A tryptophan, the second of an adjacent pair in a surface loop, is the landmark of this site on a peroxiredoxin from Microlunatus. The binder is a 63-residue minibinder whose two helices and connecting loop meet the target. Every structure and binding outcome here is predicted by computation, not measured.

Target sequence: MPVAKPPTEPVVAGAVAPDFRAPNQHGQEIRLSALRGRRVALVFYPWAFSSICTSELSELRDLAPRLADRELTVLALSCDAMFTLRAYADTEGLAFDLVSDWWPHGRIAQAYGVFDAELGCARRGTFLIEADGTVVSATVTPIGERRDLSALLLD

Starting binder: SSEENKEEKEAMKERMKEMAKRYKRRLKYMKKNGDGSEKAIKEFKKHFKQEMKAIMKLMKKLA

Co-folded model of the target and the binder:
Amino acid sequence: MPVAKPPTEPVVAGAVAPDFRAPNQHGQEIRLSALRGRRVALVFYPWAFSSICTSELSELRDLAPRLADRELTVLALSCDAMFTLRAYADTEGLAFDLVSDWWPHGRIAQAYGVFDAELGCARRGTFLIEADGTVVSATVTPIGERRDLSALLLD
Amino acid sequence: SSEENKEEKEAMKERMKEMAKRYKRRLKYMKKNGDGSEKAIKEFKKHFKQEMKAIMKLMKKLA
Repeated sequence: MPVAKPPTEPVVAGAVAPDFRAPNQHGQEIRLSALRGRRVALVFYPWAFSSICTSELSELRDLAPRLADRELTVLALSCDAMFTLRAYADTEGLAFDLVSDWWPHGRIAQAYGVFDAELGCARRGTFLIEADGTVVSATVTPIGERRDLSALLLD
Repeated sequence: SSEENKEEKEAMKERMKEMAKRYKRRLKYMKKNGDGSEKAIKEFKKHFKQEMKAIMKLMKKLA
């Protein structure tokens, strides 16, 4: 069976968000289509234990109550294995879902057009998805630059 | 069939080789760009080793 080529460009606003099914750090299945009816932010990041990623995810942890007040569900995604994400969450006190895009490696990041094949990681893609599953905002920040996650509080 | 398993196992070996190359590039990137304390790099190396072991277990299921 031929393998479809992954998109080379990030998913854009107006597109239907590609569905996925993958475990969080606790082994619980996260399925994007099961979250219809909720606003969702997908926060892709390169890998656990990076200083920049840890700084970003610590900010996200601190913002979480305010994001919950705006009824925005946050999923953070990296190409790390579930057990790596569990250790990361325990070490850094992260309570929101860390979704494992580990096997097949980077398949969710590829579907969203944010997979860096050379480093084998997700680029810093931020996708805001409305309750109907439509992407309404898509931003990609370079891997070496910290993104401003307080922007998720707008709207 | 054993031929389907052989093809899948060989594809998995190729993915393992590519993941190892990507890991080395990630380490080089982290060190060059200061993206990690000495402790953070140790944790990254530890968990990469565990990830490679997990792939080896998946390959054994295809044998």

At the outset, the binder's first helix runs past the target's Trp103, Leu119 and Trp47. Its loop meets target residues Ser50 to Ile52, and its second helix lies against the target's Phe49, Phe83, Thr84 and Trp102. Edited residues always belong to the binder.

## Step 1: Glu51 to Leu

Glu51, in the second helix, hydrogen bonds to the target's Thr84 and Ala81 backbone and rests against Phe83 and Trp102, close to the like-charged Asp80. Predicted binding after the edit is reduced, and no reliable pose emerges. Leucine removes the repulsion but also the side-chain hydrogen bonds, which probably matter more.

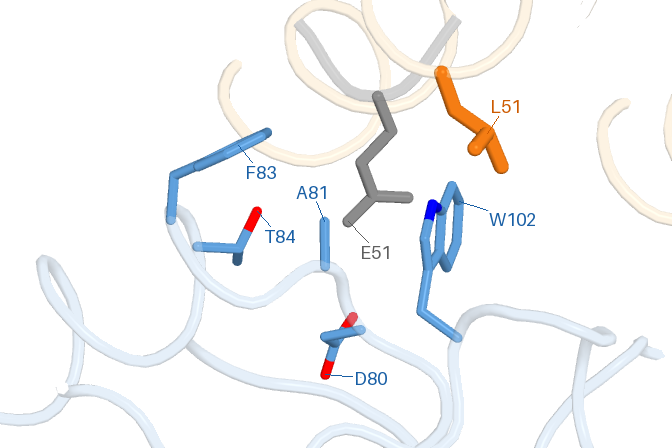
Glu51 to Leu near target Asp80, Ala81 and Thr84, with the old side chain gray, the new one orange and target residues blue. Throughout, dashed lines are the polar contacts of just the one model drawn; a bond that most other predictions lack is treated as absent in the text.

## Step 2: Arg15 to Gln, His47 to Ala

Arg15, in the first helix, lies against the target's Trp103; His47, in the second, meets its Phe49 and Thr84. Modelled target engagement improves, making this the running best. Gln15 keeps Trp103 and adds His105, while Ala47 retains only Thr84 and binder Leu58 leaves Trp103. Smaller side chains may let the helices settle better, though neither edit can be credited alone.

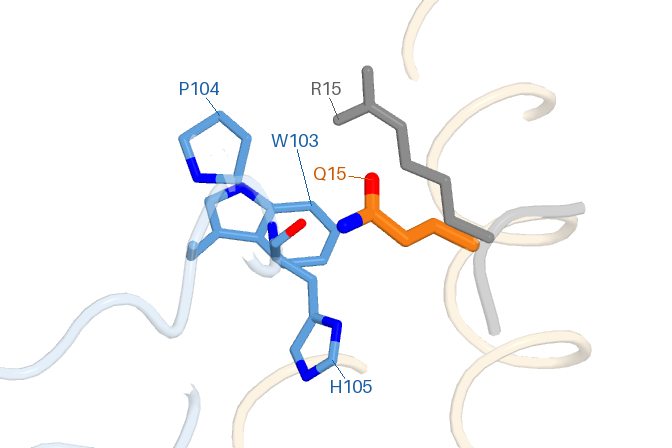
Arg15 to Gln beside target Trp103, Pro104 and His105.

## Step 3: Asp35 to Ser

Asp35, in the loop, hydrogen bonds to the target's Ser50 and to the backbone of Ser51 and Ile52. The edit is expected to lower affinity sharply, and the binder cannot be placed with confidence. Serine is shorter and neutral, so it probably cannot replace a carboxylate that accepts several hydrogen bonds at once.

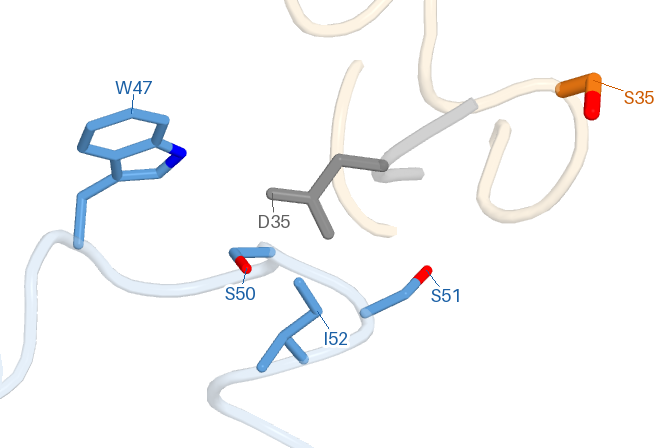
Asp35 to Ser, overlaid on the earlier pose, by target Ser50, Ser51 and Ile52.

## Step 4: Ala40 to Ile

Ala40, early in the second helix, just grazes the target's Phe49. Computed binding after the edit is much reduced, with no dependable pose. There may be too little room for a branched side chain, even beside a hydrophobic ring.

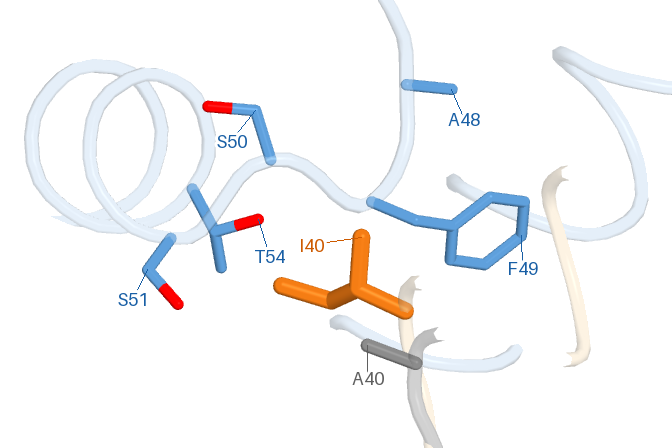
Ala40 to Ile, overlaid on the earlier pose, near target Phe49 and Ser50.

## Step 5: Arg26 to Tyr, Ala47 to Gly

Arg26, in the first helix, lies against the target's Trp47 and Leu119 and hydrogen bonds to the Leu119 backbone. Ala47 touches the target's Thr84. Predicted engagement falls far below the running best, and the pose becomes uncertain. Tyrosine lacks arginine's charge and flexibility, and glycine tends to weaken helices; either could be responsible.

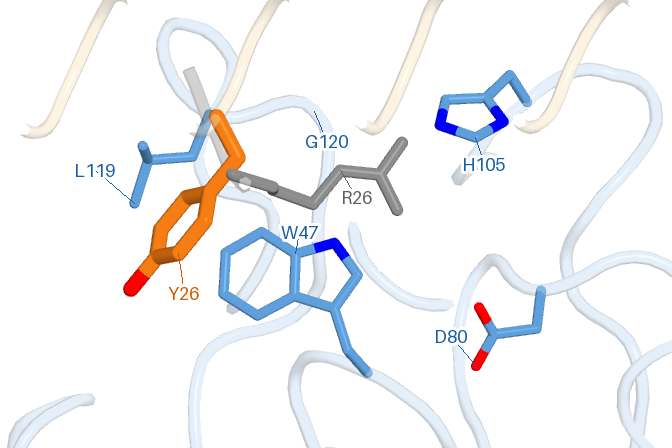
Arg26 to Tyr among target Trp47, Asp80 and Leu119.

## Step 6: Arg22 to Leu, Arg25 to Lys

In the first helix, Arg22 contacts the target's Phe115, Leu119 and Gly120 and bonds to the Ala117 backbone. Arg25 rests on the target's Glu118 and bonds to its backbone. The pair is expected to lower affinity.

The pose shifts: Leu22 meets the target's Trp102 and His105, and Lys25 keeps the backbone bond. Binder Arg26 trades its Leu119 bond for a salt bridge to target Asp80, while binder Met12 and Met30 lose their tryptophan contacts. The new contacts apparently fail to make up for the old.

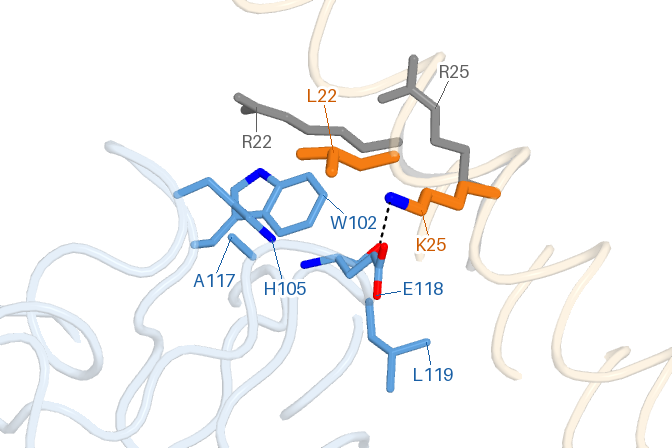
Arg22 to Leu and Arg25 to Lys near target Trp102, His105 and Glu118, with the old binder overlaid on the new pose.

## Step 7: Arg26 to Thr, Ala54 to Lys

Arg26 contacts the target's Trp47 and Leu119, and Ala54, in the second helix, sits against its Phe83. Modelled binding after these edits is greatly reduced, without a credible pose. Threonine may be too short to stand in for arginine, or lysine may crowd Phe83.

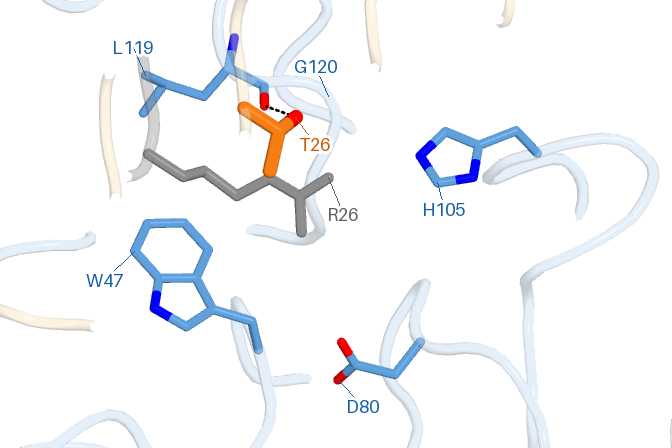
Arg26 to Thr near target Trp47, Leu119 and Gly120.

## Step 8: Gln15 to Asp, Ala54 to Val

Gln15 rests on the target's Trp103 and His105, and Ala54 on its Phe83. Computed engagement drops far below the running best, leaving the binder's placement unresolved. A short, charged aspartate may suit the aromatic patch poorly, and valine adds bulk while favoring helices less than alanine. The two effects cannot be separated.

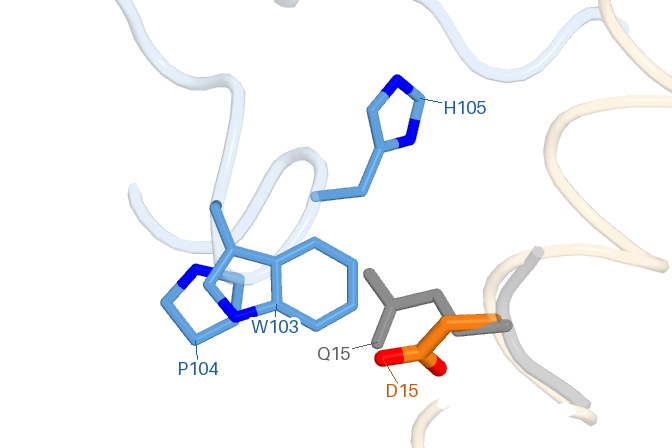
Gln15 to Asp, overlaid on the earlier pose, beside target Trp103 and His105.

## Step 9: Glu51 to Asp

Glu51, still near the target's Asp80, hydrogen bonds to Thr84, Trp102 and the Ala81 backbone. The edit is expected to raise affinity and is carried forward.

In a shifted pose, Asp51 bonds to the target's Thr84 side chain and the backbone of Phe83 and Thr84, and no longer sits close to Asp80. Binder Arg22 moves to the target's Trp102 and His105. The shorter carboxylate probably caps the start of the target's helix while escaping repulsion, a role leucine could not fill.

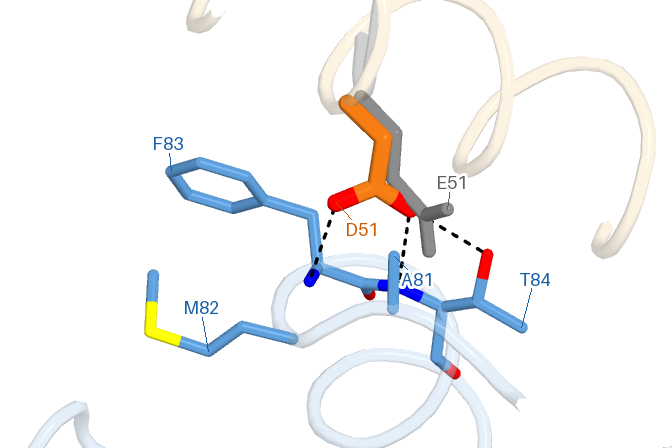
Glu51 to Asp by target Ala81, Phe83 and Thr84, with the old binder overlaid on the new pose.

## Step 10: Arg26 to Lys, Gln50 to Val

Arg26 now forms a salt bridge with the target's Asp80, bonds to the Ala48 backbone and leans on Trp47. Gln50, in the second helix, lies against the target's Phe83. Predicted binding after the pair is much reduced, and no convincing pose is found. Lysine keeps the charge but offers fewer hydrogen-bonding options, while valine may suit the helix or Phe83 poorly.

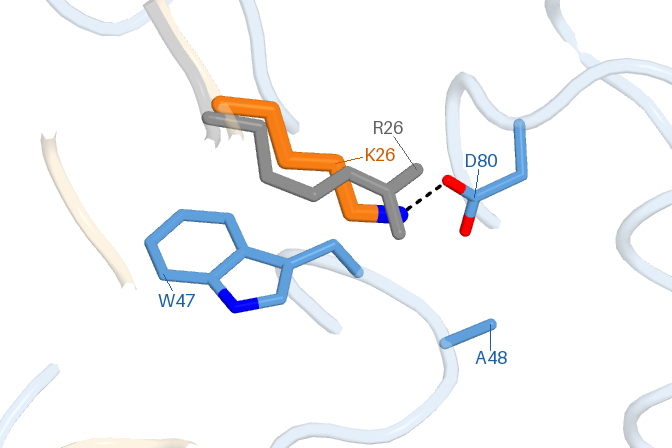
Arg26 to Lys near target Trp47, Ala48 and Asp80.

## Step 11: Arg22 to Lys

Arg22 lies against the target's Trp102 and His105. Modelled engagement is reduced relative to the running best. Lys22 touches the same residues, and binder Gln15 and Asp35 even gain hydrogen bonds, so the contacts do not explain the decline.

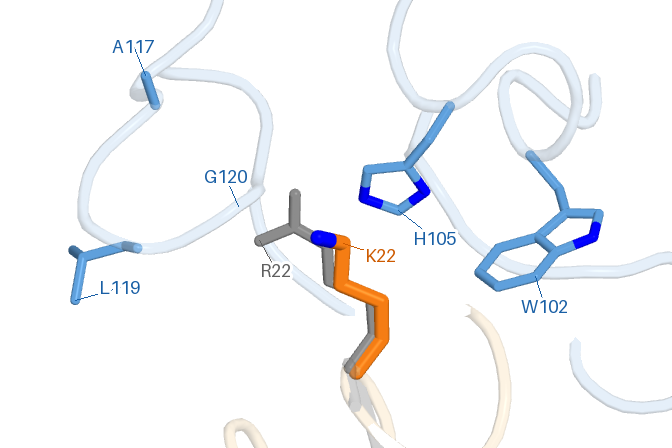
Arg22 to Lys beside target Trp102 and His105.

## Step 12: Phe44 to Ile

Phe44, in the second helix, contacts the target's Phe49 and Thr84. The edit is expected to lower affinity. Ile44 keeps only Phe49, and the loop's hydrogen bond to target Ser51 passes from binder Gly36 to Asp35. The larger, flat ring likely fills this space better.

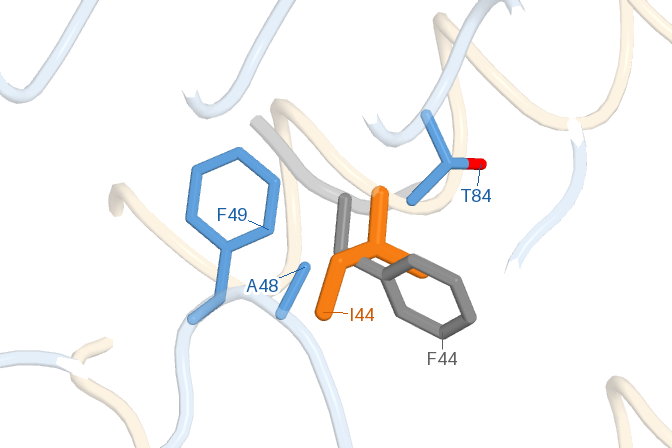
Phe44 to Ile near target Ala48, Phe49 and Thr84.

## Step 13: Arg25 to Lys, Tyr29 to Met

Both first-helix residues touch the target's Leu119, and Arg25 also bonds to the Glu118 backbone. Computed binding after the pair is improved, giving a new running best.

Neither new side chain holds a lasting target contact. Binder Glu8 and Ala11 take over the target's Trp103 from Glu18, with Glu8 adding a hydrogen bond, and Arg22 loosens from Trp102 and His105. Releasing Leu119 may let the helix sit better against Trp103, though the edits' shares are unknown.

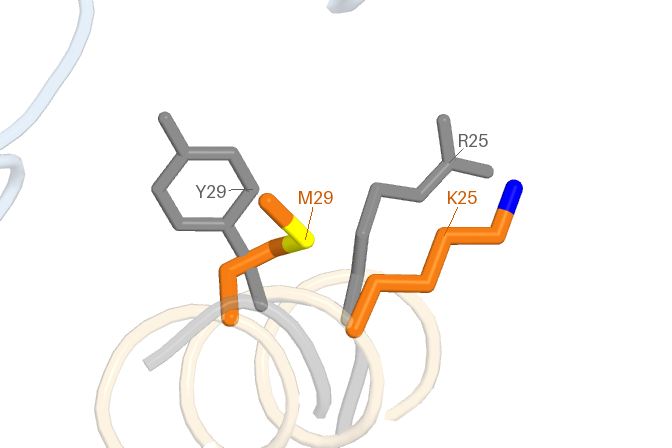
Tyr29 to Met and Arg25 to Lys, with the old binder overlaid on the new pose and no target residue near enough to draw.

## Step 14: Arg26 to Lys, Glu43 to Arg

Arg26 holds the target's Trp47, Ala48 and Asp80, while Glu43, in the second helix, only brushes its Ala87 and Thr91. Predicted engagement is comparable to the running best, which stays in place.

Lys26 switches to the target's Phe49 and its backbone, and Arg43 meets Asp90 and bonds to Thr91. Binder Ala40 and Ala47 lose contacts. Gains and losses may cancel, and lysine at 26 appears tolerable in this setting.

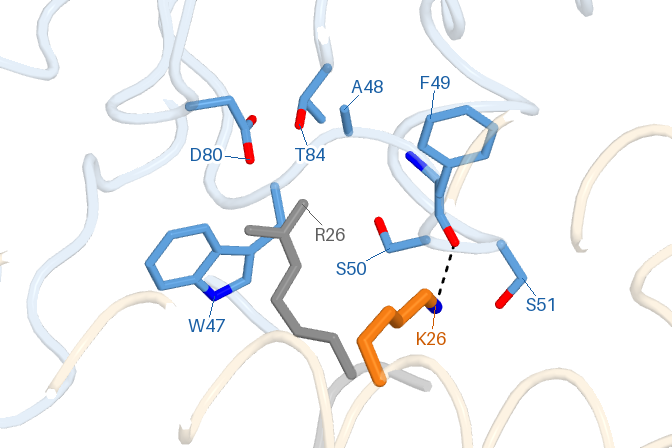
Arg26 to Lys among target Trp47, Phe49 and Asp80.

## Step 15: Arg22 to Leu

Arg22 now only skims the target's His105, Leu119 and Gly120. The edit is expected to lower affinity substantially. Leu22 still grazes the latter two, so the contacts hardly account for so large a loss.

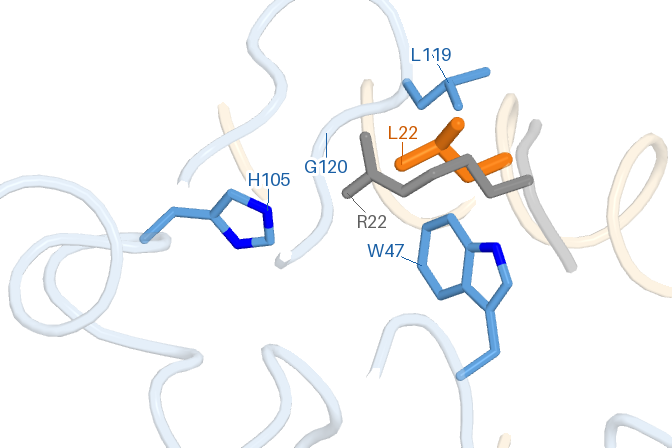
Arg22 to Leu near target His105, Leu119 and Gly120.

## Step 16: Met29 to Tyr, Gly36 to Ala

Neither Met29 nor the loop's Gly36 keeps a regular contact with the target. Modelled binding after the pair is greatly reduced.

Tyr29 meets the target's Trp47 and Leu119, and Ala36 brushes Phe49 to Ser51. Binder Glu8 and Ala11 give up Trp103 to Glu18, reversing a change from step 13. Tyrosine may draw the helix back, but alanine could also strain a turn that needs glycine.

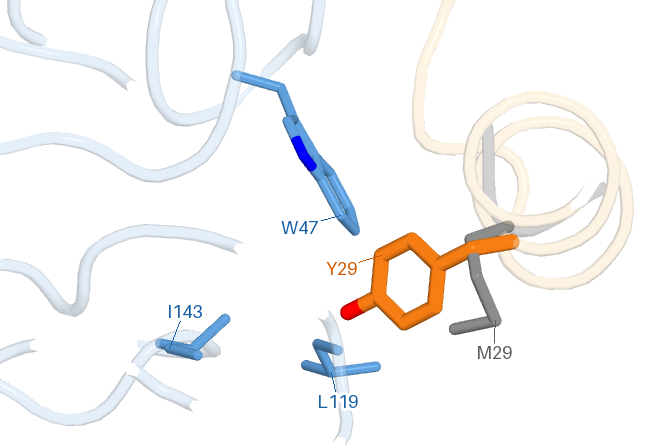
Met29 to Tyr near target Trp47, Leu119 and Ile143, with the old binder overlaid on the new pose.

## The resulting design

The overall best comes from step 13 and carries Arg15 to Gln, Arg25 to Lys, Tyr29 to Met, His47 to Ala and Glu51 to Asp. It is predicted to bind far better than the starting design, with a confidently modelled interface.

Final binder: SSEENKEEKEAMKEQMKEMAKRYKKRLKMMKKNGDGSEKAIKEFKKAFKQDMKAIMKLMKKLA

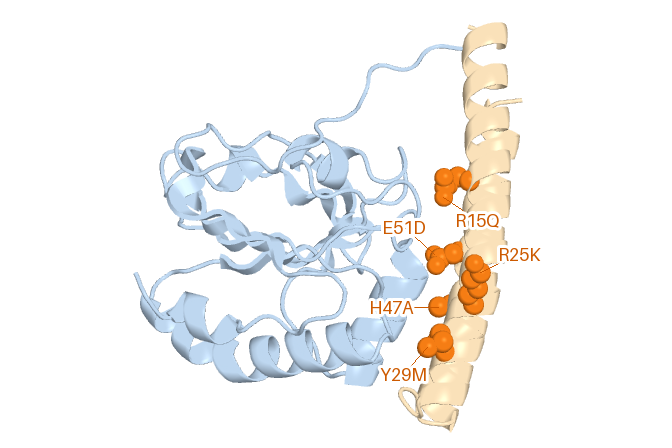
The whole final complex, with the target pale blue, the binder pale orange and side chains that differ from the start as orange spheres.

## What this target wants

The predictions favor broad coverage of the target's aromatic residues. Binder Glu8, Ala11 and Met12 cover Trp103, while Gln15, Met16, Met19 and Ile55 cover Trp102. Binder Met30, Ala40 and Phe44 meet Phe49, and Ala47, Gln50 and Ala54 meet Phe83.

Among the polar positions, they favor a short carboxylate at binder 51 for the backbone of target Phe83 and Thr84, and aspartate at 35 beside target Ser51. Arginine at 26 pairs with target Asp80, although lysine is tolerated alongside Arg43. Arginine is also preferred at 22, despite its sparse contacts.

The edits to avoid, on single-edit predictions, are leucine at 51, serine at 35, isoleucine at 40 or 44, and leucine or lysine at 22. Paired edits suggest, less firmly, keeping alanine at 47 and 54, glutamine at 15 and 50, glycine at 36, and methionine rather than tyrosine at 29.